The target is a bacterial cupin.

Target sequence: MSEKTTGAFASHIQDANWEEGLRPYFLYRDLGINTATDGKVLAHVIRANQSCDGPMGYHSHALDFQMNYLLKGWARLDFEDIGEIRVEAGDAWYQPPGIKHEVLEYSDDFEVIEITMPAEFPTHDESR

Starting minibinder sequence: NEEELEKELKRQIREMVARALEEGASREEVYRRAERIAKRVFPRATREDVLKIARMFLFYANHI

Structure prediction before any mutation:
């Protein structure tokens, strides 16, 4: 049994650390949730780091739960079941486990909070 | 200096992880490749720091 000494905490925007990812297009702000939940839940903020240069790749995630809430900007998404949708700041969307989808386009100021269960999960490239 | 060595280490691990994911390589293979890169580029880097770099790029690869 993992011992954890976590009480309530806040992640203040003034103290945010934005990490570079594998690809240049996004930056990531950890909110401490992965560590606090011992890998059960991820919640982090993703922000655009460069202008979108086209659709980002059709794919799926092997996970139990995933949602996003758009904090700034807009995006165009495609889901295998409902087709293309557009989301704007204040909108949220749910991604069923294993659903094939793609980010088609995002605004320069795109910023989203992503929540998943578990915090780490496989992603698979998909054919349309 | 060590700052320059660390930057170069990150750059090469980033490129390696990108290729490894395209190949479908396992996490264990990615870690082995990261350690080989470190031995060449920044031999004094600890295994812990090298694996942290590789884990970071694997983690921040495929979201949304």
């Amino acid at each position: 049994m993992s011992e954890k000494t976590t009480g309530a905490f806040a992640s203040h925007i003034q103290d945010a650390n934005w990490e570079e990812g594998l690809r240049p297009y996004f930056l990531y702000r950890d909110l401490g949730i992965n560590t606090a939940t011992d890998g059960k839940v991820l919640a982090h903020v993703i922000r655009a780091n460069q202008s979108c240069d086209g659709p980002m790749g059709y794919h799926s995630h092997a996970l139990d739960f995933q949602m996003n809430y758009l904090l700034k900007g807009w995006a165009r998404l495609d889901f295998e079941d409902i087709g293309e949708i557009r989301v704007e700041a204040g909108d949220a969307w749910y991604q069923p486990p294993g659903i094939k989808h793609e980010v088609l386009e995002y605004s320069d100021d795109f910023e989203v909070i992503e929540i998943t269960m578990p915090a780490e999960f496989p992603t698979h490239d998909e054919s349309r | 200096n060590e700052e320059e060595l660390e930057k170069e280490l990150k750059r090469q691990i980033r490129e390696m992880v990108a290729r490894a994911l395209e190949e479908g390589a396992s996490r264990e293979e990615v870690y082995r490749r990261a350690e080989r890169i470190a031995k060449r580029v920044f031999p004094r880097a600890t295994r812990e720091d090298v694996l942290k770099i590789a884990r970071m790029f694997l983690f921040y690869a495929n979201h949304i």

All structures and changes in binding described here are computed, not measured.

Round 1. Binder Ala61 rests against target Leu22. Is the Ala61His variant predicted to be a poorer binder than its parent, the best design so far?

Result: No, an equivalent one, and the parent stays. Histidine only grazes Leu22, and binder Tyr60 loses its backbone hydrogen bond to that residue. A new contact between binder Arg55 and target Glu120 may compensate.

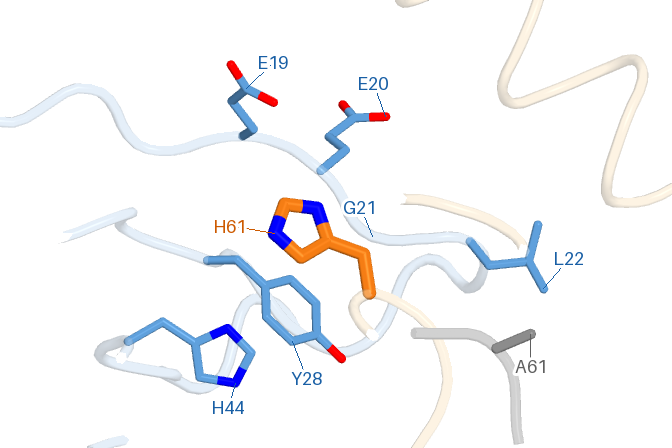
Ala61His, with the old side chain gray, the new one orange, and target residues including Leu22 and Tyr28 blue. Each close-up shows one of several predicted models, with close polar atoms joined by dashes; the discussion ignores those that don't recur across predictions.

Round 2. Binder Phe59, in helix 3, lies against target Leu42 and Glu120. Is Phe59Leu positive, negative or null for predicted affinity?

Result: Null, most likely, and it is not kept. Leucine retains only the Glu120 contact, so the aromatic ring seems dispensable.

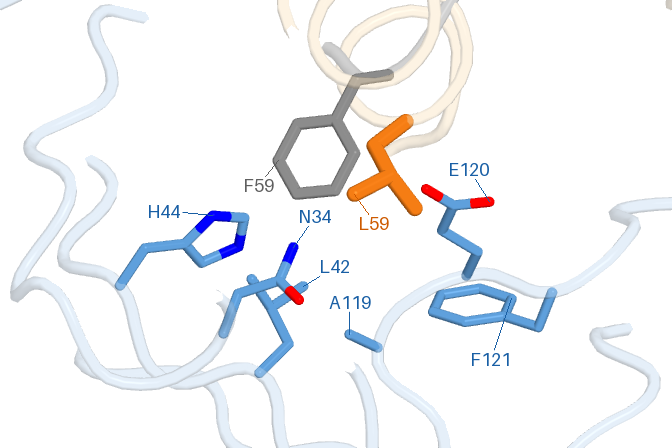
Phe59Leu beside target Leu42 and Glu120.

Round 3. Binder Phe57, also in helix 3, covers target Gly21 and Leu22. What is Phe57Asp expected to do to binding?

Result: Likely diminish it. The variant cannot be placed reliably on the target, so its contacts are unknown, but a charge probably suits this nonpolar patch poorly.

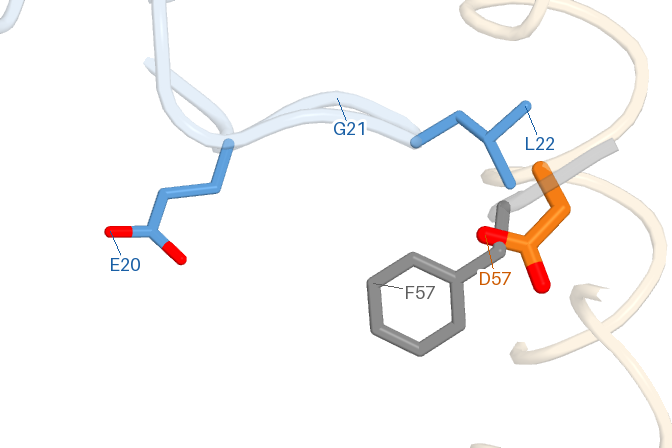
Phe57Asp with target Glu20, Gly21 and Leu22.

Round 4. Binder Phe59 still touches target Leu42 and Glu120. Is the Phe59Thr variant predicted to bind more strongly?

Result: Yes, it appears to, and it becomes the parent. Threonine keeps the Leu42 contact. Binder Lys10 gains a salt bridge to target Glu19, and binder Tyr60 trades its backbone hydrogen bond with target Leu22 for one with target Tyr28. The small side chain may let the binder settle differently.

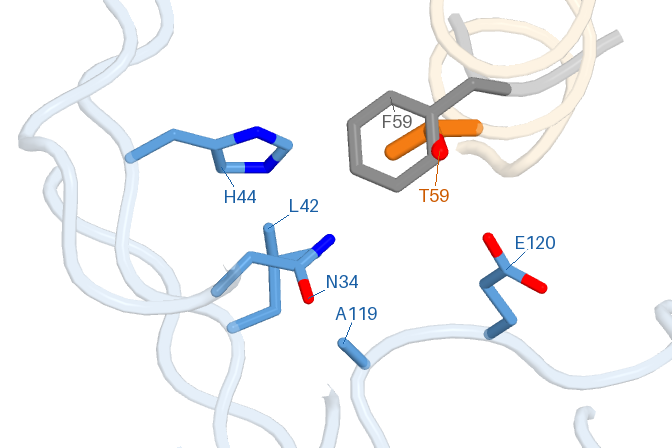
Phe59Thr near target Leu42, His44 and Glu120.

Round 5. Asn62, in the binder's tail, hydrogen-bonds to target Thr123 and the backbone of target Phe121. Is Asn62Thr predicted to give a poorer binder?

Result: Yes, a poorer one. Threonine instead contacts target Tyr25, Phe26 and Tyr28, while binder Tyr60 loses its bond to Tyr28. Asparagine's longer amide probably reaches the original partners better.

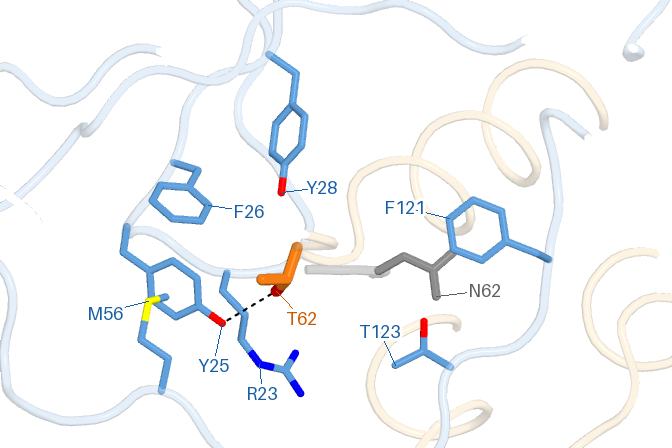
Asn62Thr among target Tyr25, Phe26, Tyr28, Phe121 and Thr123.

Round 6. In binder helix 3, Ile53 has no lasting target contact, and Met56 touches target Glu19. How does Ile53Leu/Met56Ser rate for predicted affinity: positive, negative or null?

Result: Positive, most likely, and both are carried forward. Leu53 stays off the target, while Ser56 hydrogen-bonds to the backbone of target Glu20. Binder Lys10 moves its salt bridge to Glu20, and binder Arg14 bonds to the backbone of target Leu22. A better polar fit to this loop may explain the gain, though neither replacement is tested alone.

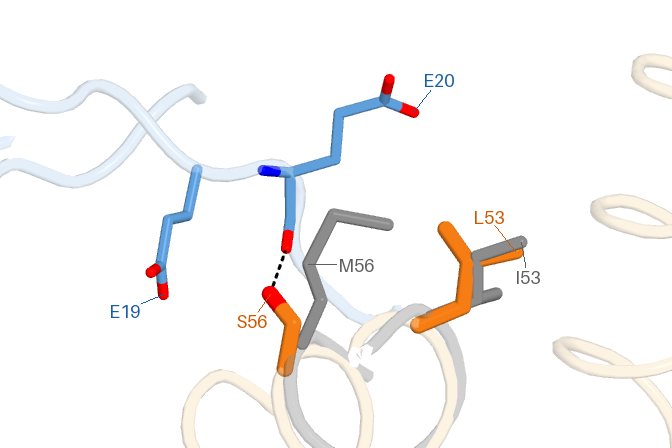
Ile53Leu/Met56Ser with target Glu19 and Glu20.

Round 7. Binder Ser56 bonds to target Glu20, and binder His63 contacts target Arg23, Tyr25, His59 and His61. What is Ser56Gln/His63Arg expected to do to binding?

Result: Likely diminish it. Gln56 keeps the hydrogen bond and Arg63 forms a salt bridge with target Asp125, but binder Lys10 and Phe57 no longer pack against Glu20. The fit along that loop may loosen, and either replacement could be responsible.

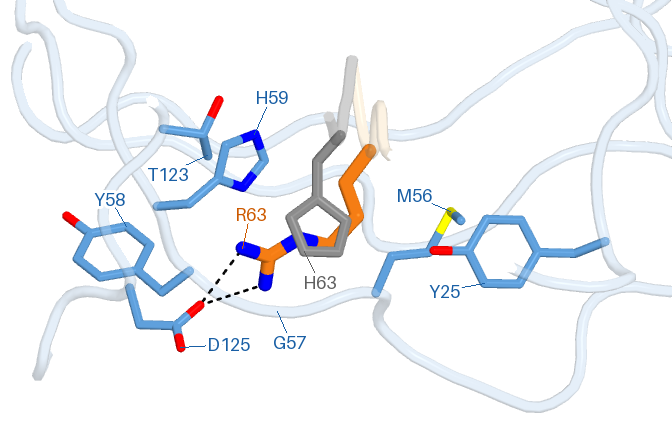
His63Arg near target Tyr25, His59 and Asp125.

Round 8. Binder Phe57 now spans target Glu20, Gly21 and Leu22. Is Phe57Asp predicted to strengthen binding in this parent?

Result: No, the variant appears to bind far more weakly. Again no reliable pose emerges. Aspartate removes a broad nonpolar surface and may also repel Glu20.

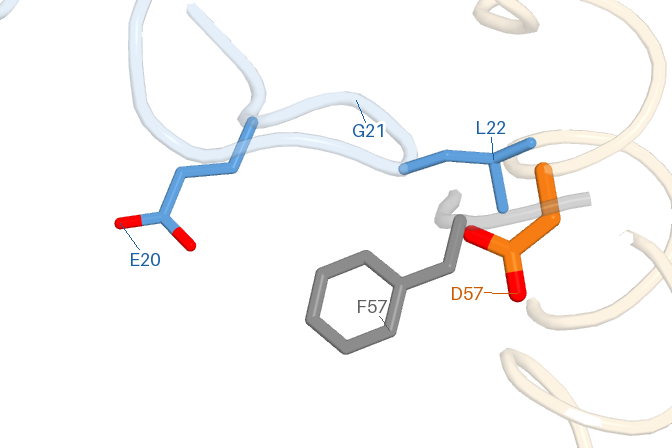
Phe57Asp alongside target Glu20, Gly21 and Leu22.

Round 9. The binder's terminal Ile64 nestles among target Phe26, Ile46, Val103 and Phe110, its backbone bonding to target His59, His61 and His101. Is Ile64Pro positive, negative or null for modelled affinity?

Result: Negative, most likely. Proline loses Val103, Phe110 and the His61 bond. Its compact ring probably underfills this hydrophobic pocket.

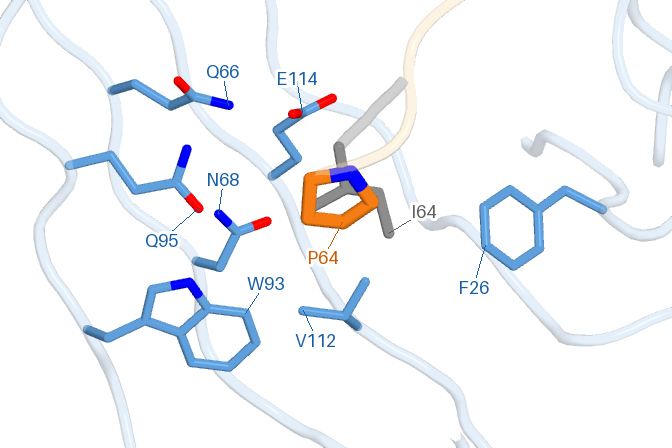
Ile64Pro with target Phe26, Trp93 and Val112.

Round 10. Binder His63 lies against target Arg23 and His59 and hydrogen-bonds to target Tyr25. What is His63Trp expected to do to binding?

Result: Likely weaken it. Tryptophan keeps the packing but loses the Tyr25 bond, suggesting that bulk cannot replace a polar interaction here.

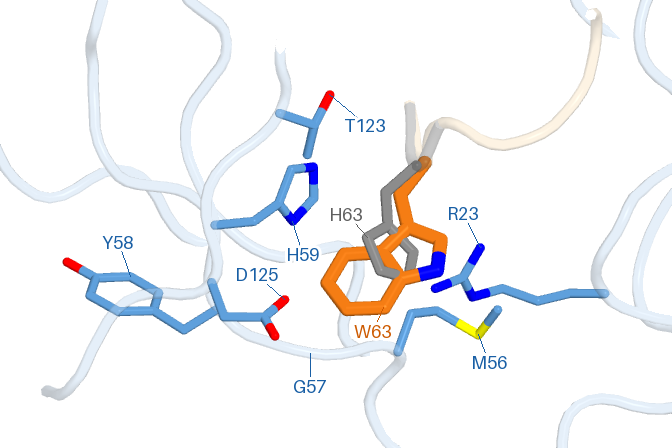
His63Trp beside target Arg23 and His59.

Round 11. Binder Tyr60, at the start of the tail, touches target Glu19, Tyr28 and His44 and shares a backbone hydrogen bond with target Leu22. Is Tyr60His predicted to give stronger binding?

Result: No, binding appears weaker. Histidine keeps Leu22 and Tyr28 and hydrogen-bonds to Glu19, but loses His44. Tyrosine's larger ring probably covers this surface better.

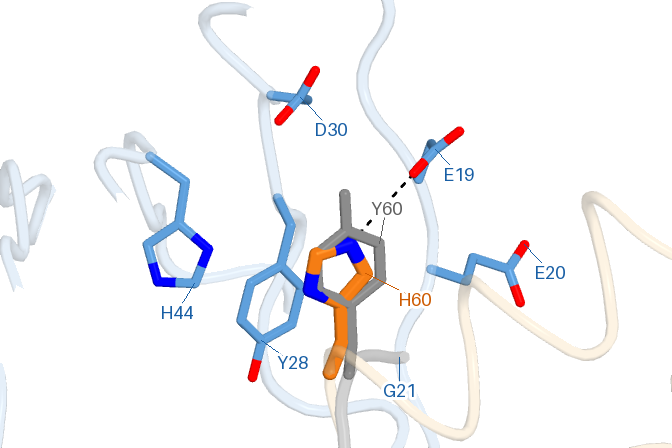
Tyr60His among target Glu19, Tyr28 and His44.

Round 12. Binder Ala61 sits against target Leu22, its backbone bonded to target Arg23. Is the Ala61Arg variant modelled as a poorer binder?

Result: Yes, a poorer one. Arginine only skims Leu22, and the Arg23 bond disappears. Since histidine is tolerated in round 1, positive charge near Arg23 may matter more than size alone.

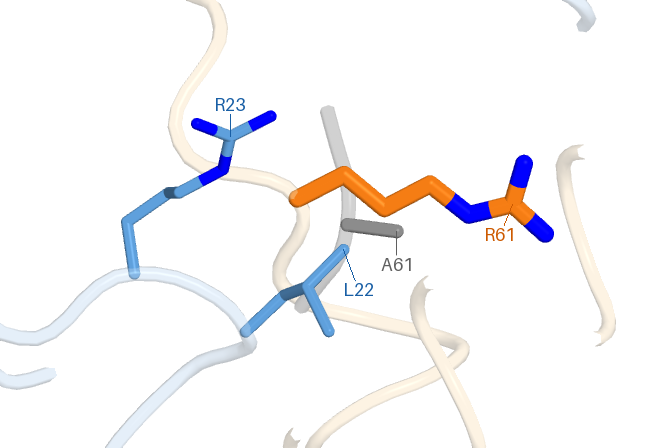
Ala61Arg next to target Leu22 and Arg23.

Round 13. Binder Phe57 lies across target Glu20, Gly21 and Leu22. Does Phe57Ser rate as positive, negative or null for predicted affinity?

Result: Negative, most likely. Serine reaches only Leu22, and binder Lys10 and Arg14 lose polar bonds to the same loop. As an uncharged replacement also does worse, loss of the ring itself seems important.

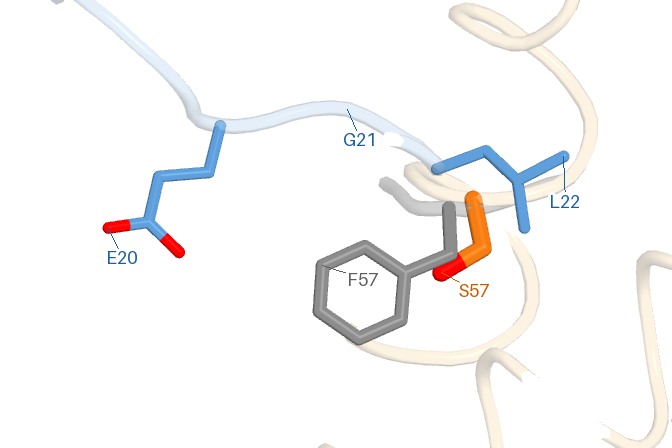
Phe57Ser with target Glu20, Gly21 and Leu22.

Round 14. Binder Asp49, in helix 3, makes no consistent contact with the target. What is Asp49Phe expected to do to binding?

Result: Likely enhance it, and the variant becomes the parent. Phenylalanine makes no consistent contact either, so the interface does not explain the gain. An effect on the binder's own fold is possible.

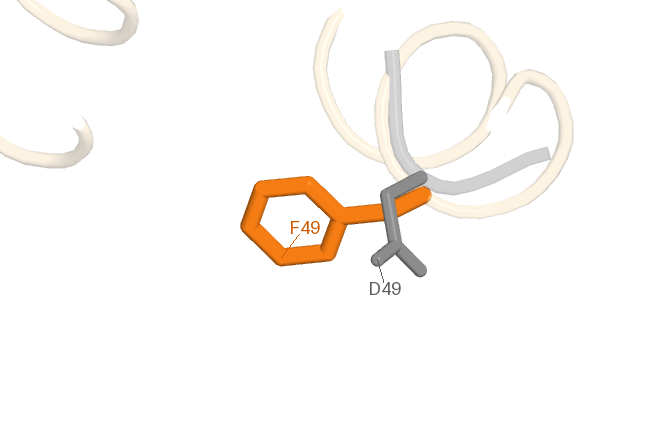
Asp49Phe, with no target residue close enough to draw.

Round 15. Asn1, at the binder's amino terminus, has no stable target partner. Is the Asn1Ser variant predicted to bind more strongly?

Result: No, it appears comparable, and the parent stays. Serine also finds no partner, which probably accounts for the lack of effect.

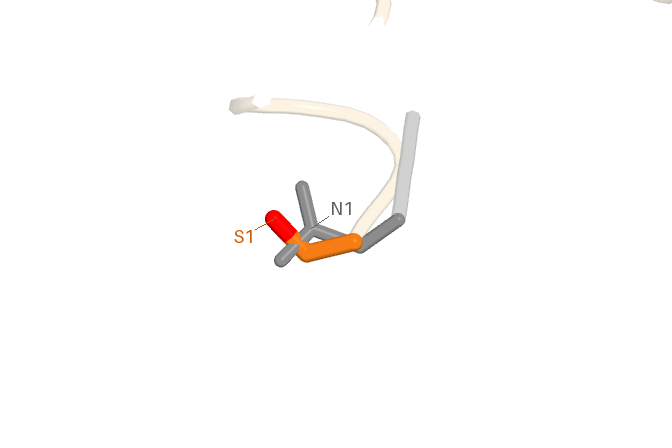
Asn1Ser, with no target residue nearby.

Round 16. Binder His63 now hydrogen-bonds to target Arg23, touches target His59 and bonds through its backbone to target His61. Is His63Arg alone predicted to give a poorer binder?

Result: No, a better one, and it is kept. Arginine stays in contact with all three and adds a salt bridge to target Asp125, which apparently outweighs the like charge of Arg23. This casts suspicion on Ser56Gln in round 7, although the parents also differ at binder position 49.

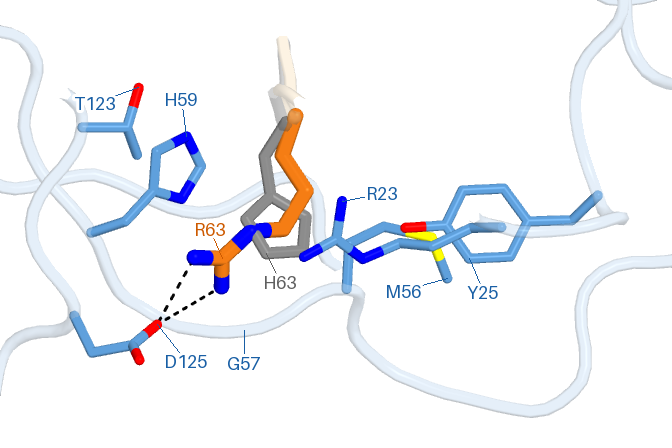
His63Arg among target Arg23, His59 and Asp125.

Round 17. Binder Ile64 occupies the pocket lined by target Phe26, Ile46, Val103 and Phe110. Is Ile64Asn positive, negative or null for computed affinity?

Result: Negative, most likely. Asparagine keeps Phe26 and hydrogen-bonds to target Tyr28, but leaves the rest of that lining. A polar amide seems a poor match for these hydrophobic walls.

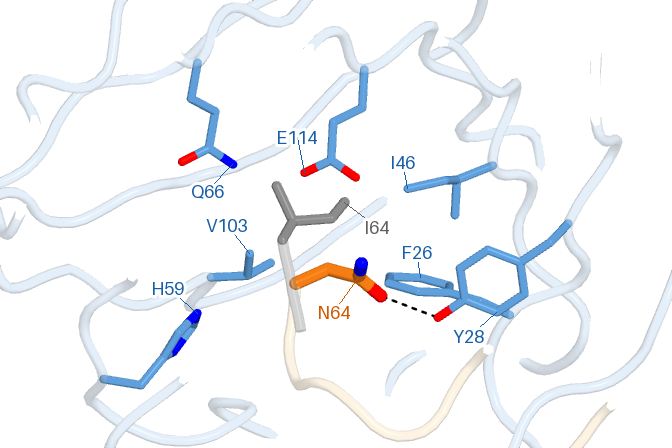
Ile64Asn with target Phe26, Tyr28, Ile46 and Val103.

Round 18. Binder Ile64 fills the same pocket, its backbone bonded to target His59 and His101. What is Ile64Pro expected to do to binding in this parent?

Result: Likely diminish it greatly. Proline keeps both bonds but again misses target Val103 and Phe110, and binder Ala18 loses touch with target Leu22. Backbone bonds apparently cannot make up for the lost packing.

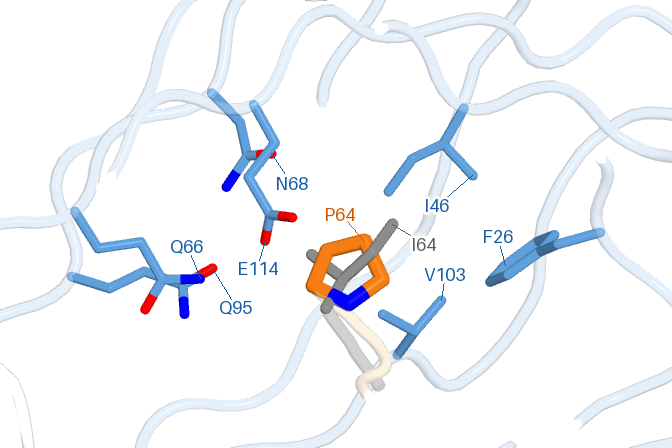
Ile64Pro near target Phe26, Ile46 and Val103.

The best design comes from round 16. It carries Asp49Phe/Ile53Leu/Met56Ser/Phe59Thr/His63Arg and is predicted to bind far better than the starting design, with a confidently modelled interface.

Final sequence: NEEELEKELKRQIREMVARALEEGASREEVYRRAERIAKRVFPRATREFVLKLARSFLTYANRI

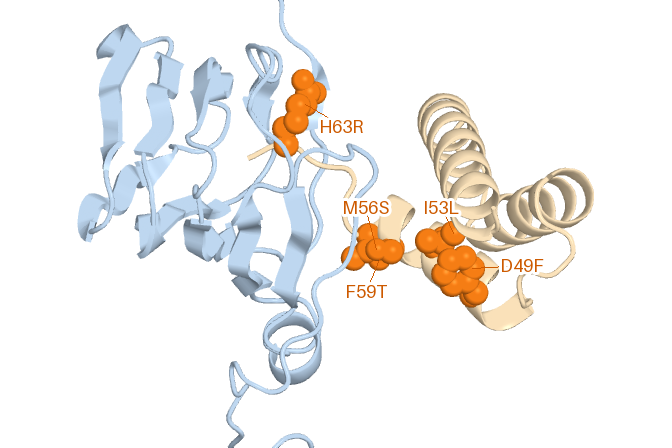
The final complex, with the target pale blue, the binder pale orange and the side chains that differ from the start as orange spheres.

The predictions favor a binder that holds the target's Glu19 to Pro24 loop and tucks its tail into the hydrophobic pocket. At the loop, they favor large aromatic rings at binder positions 57 and 60. Binder Lys10, Arg14 and Ser56 add polar bonds there, while binder Val17, Ala18 and Ala61 gather around target Leu22.

In the binder's tail, they favor an amide at 62 for target Thr123, an arginine at 63 that reaches target Asp125, and a branched hydrophobic side chain at 64 that reaches target Val103 and Phe110. Binder Thr59 and Phe49 are also favored, for less evident reasons. The binder replacements to avoid, by these predictions, are small polar or acidic residues at 57, histidine at 60, arginine at 61, threonine at 62, tryptophan at 63, and proline or asparagine at 64.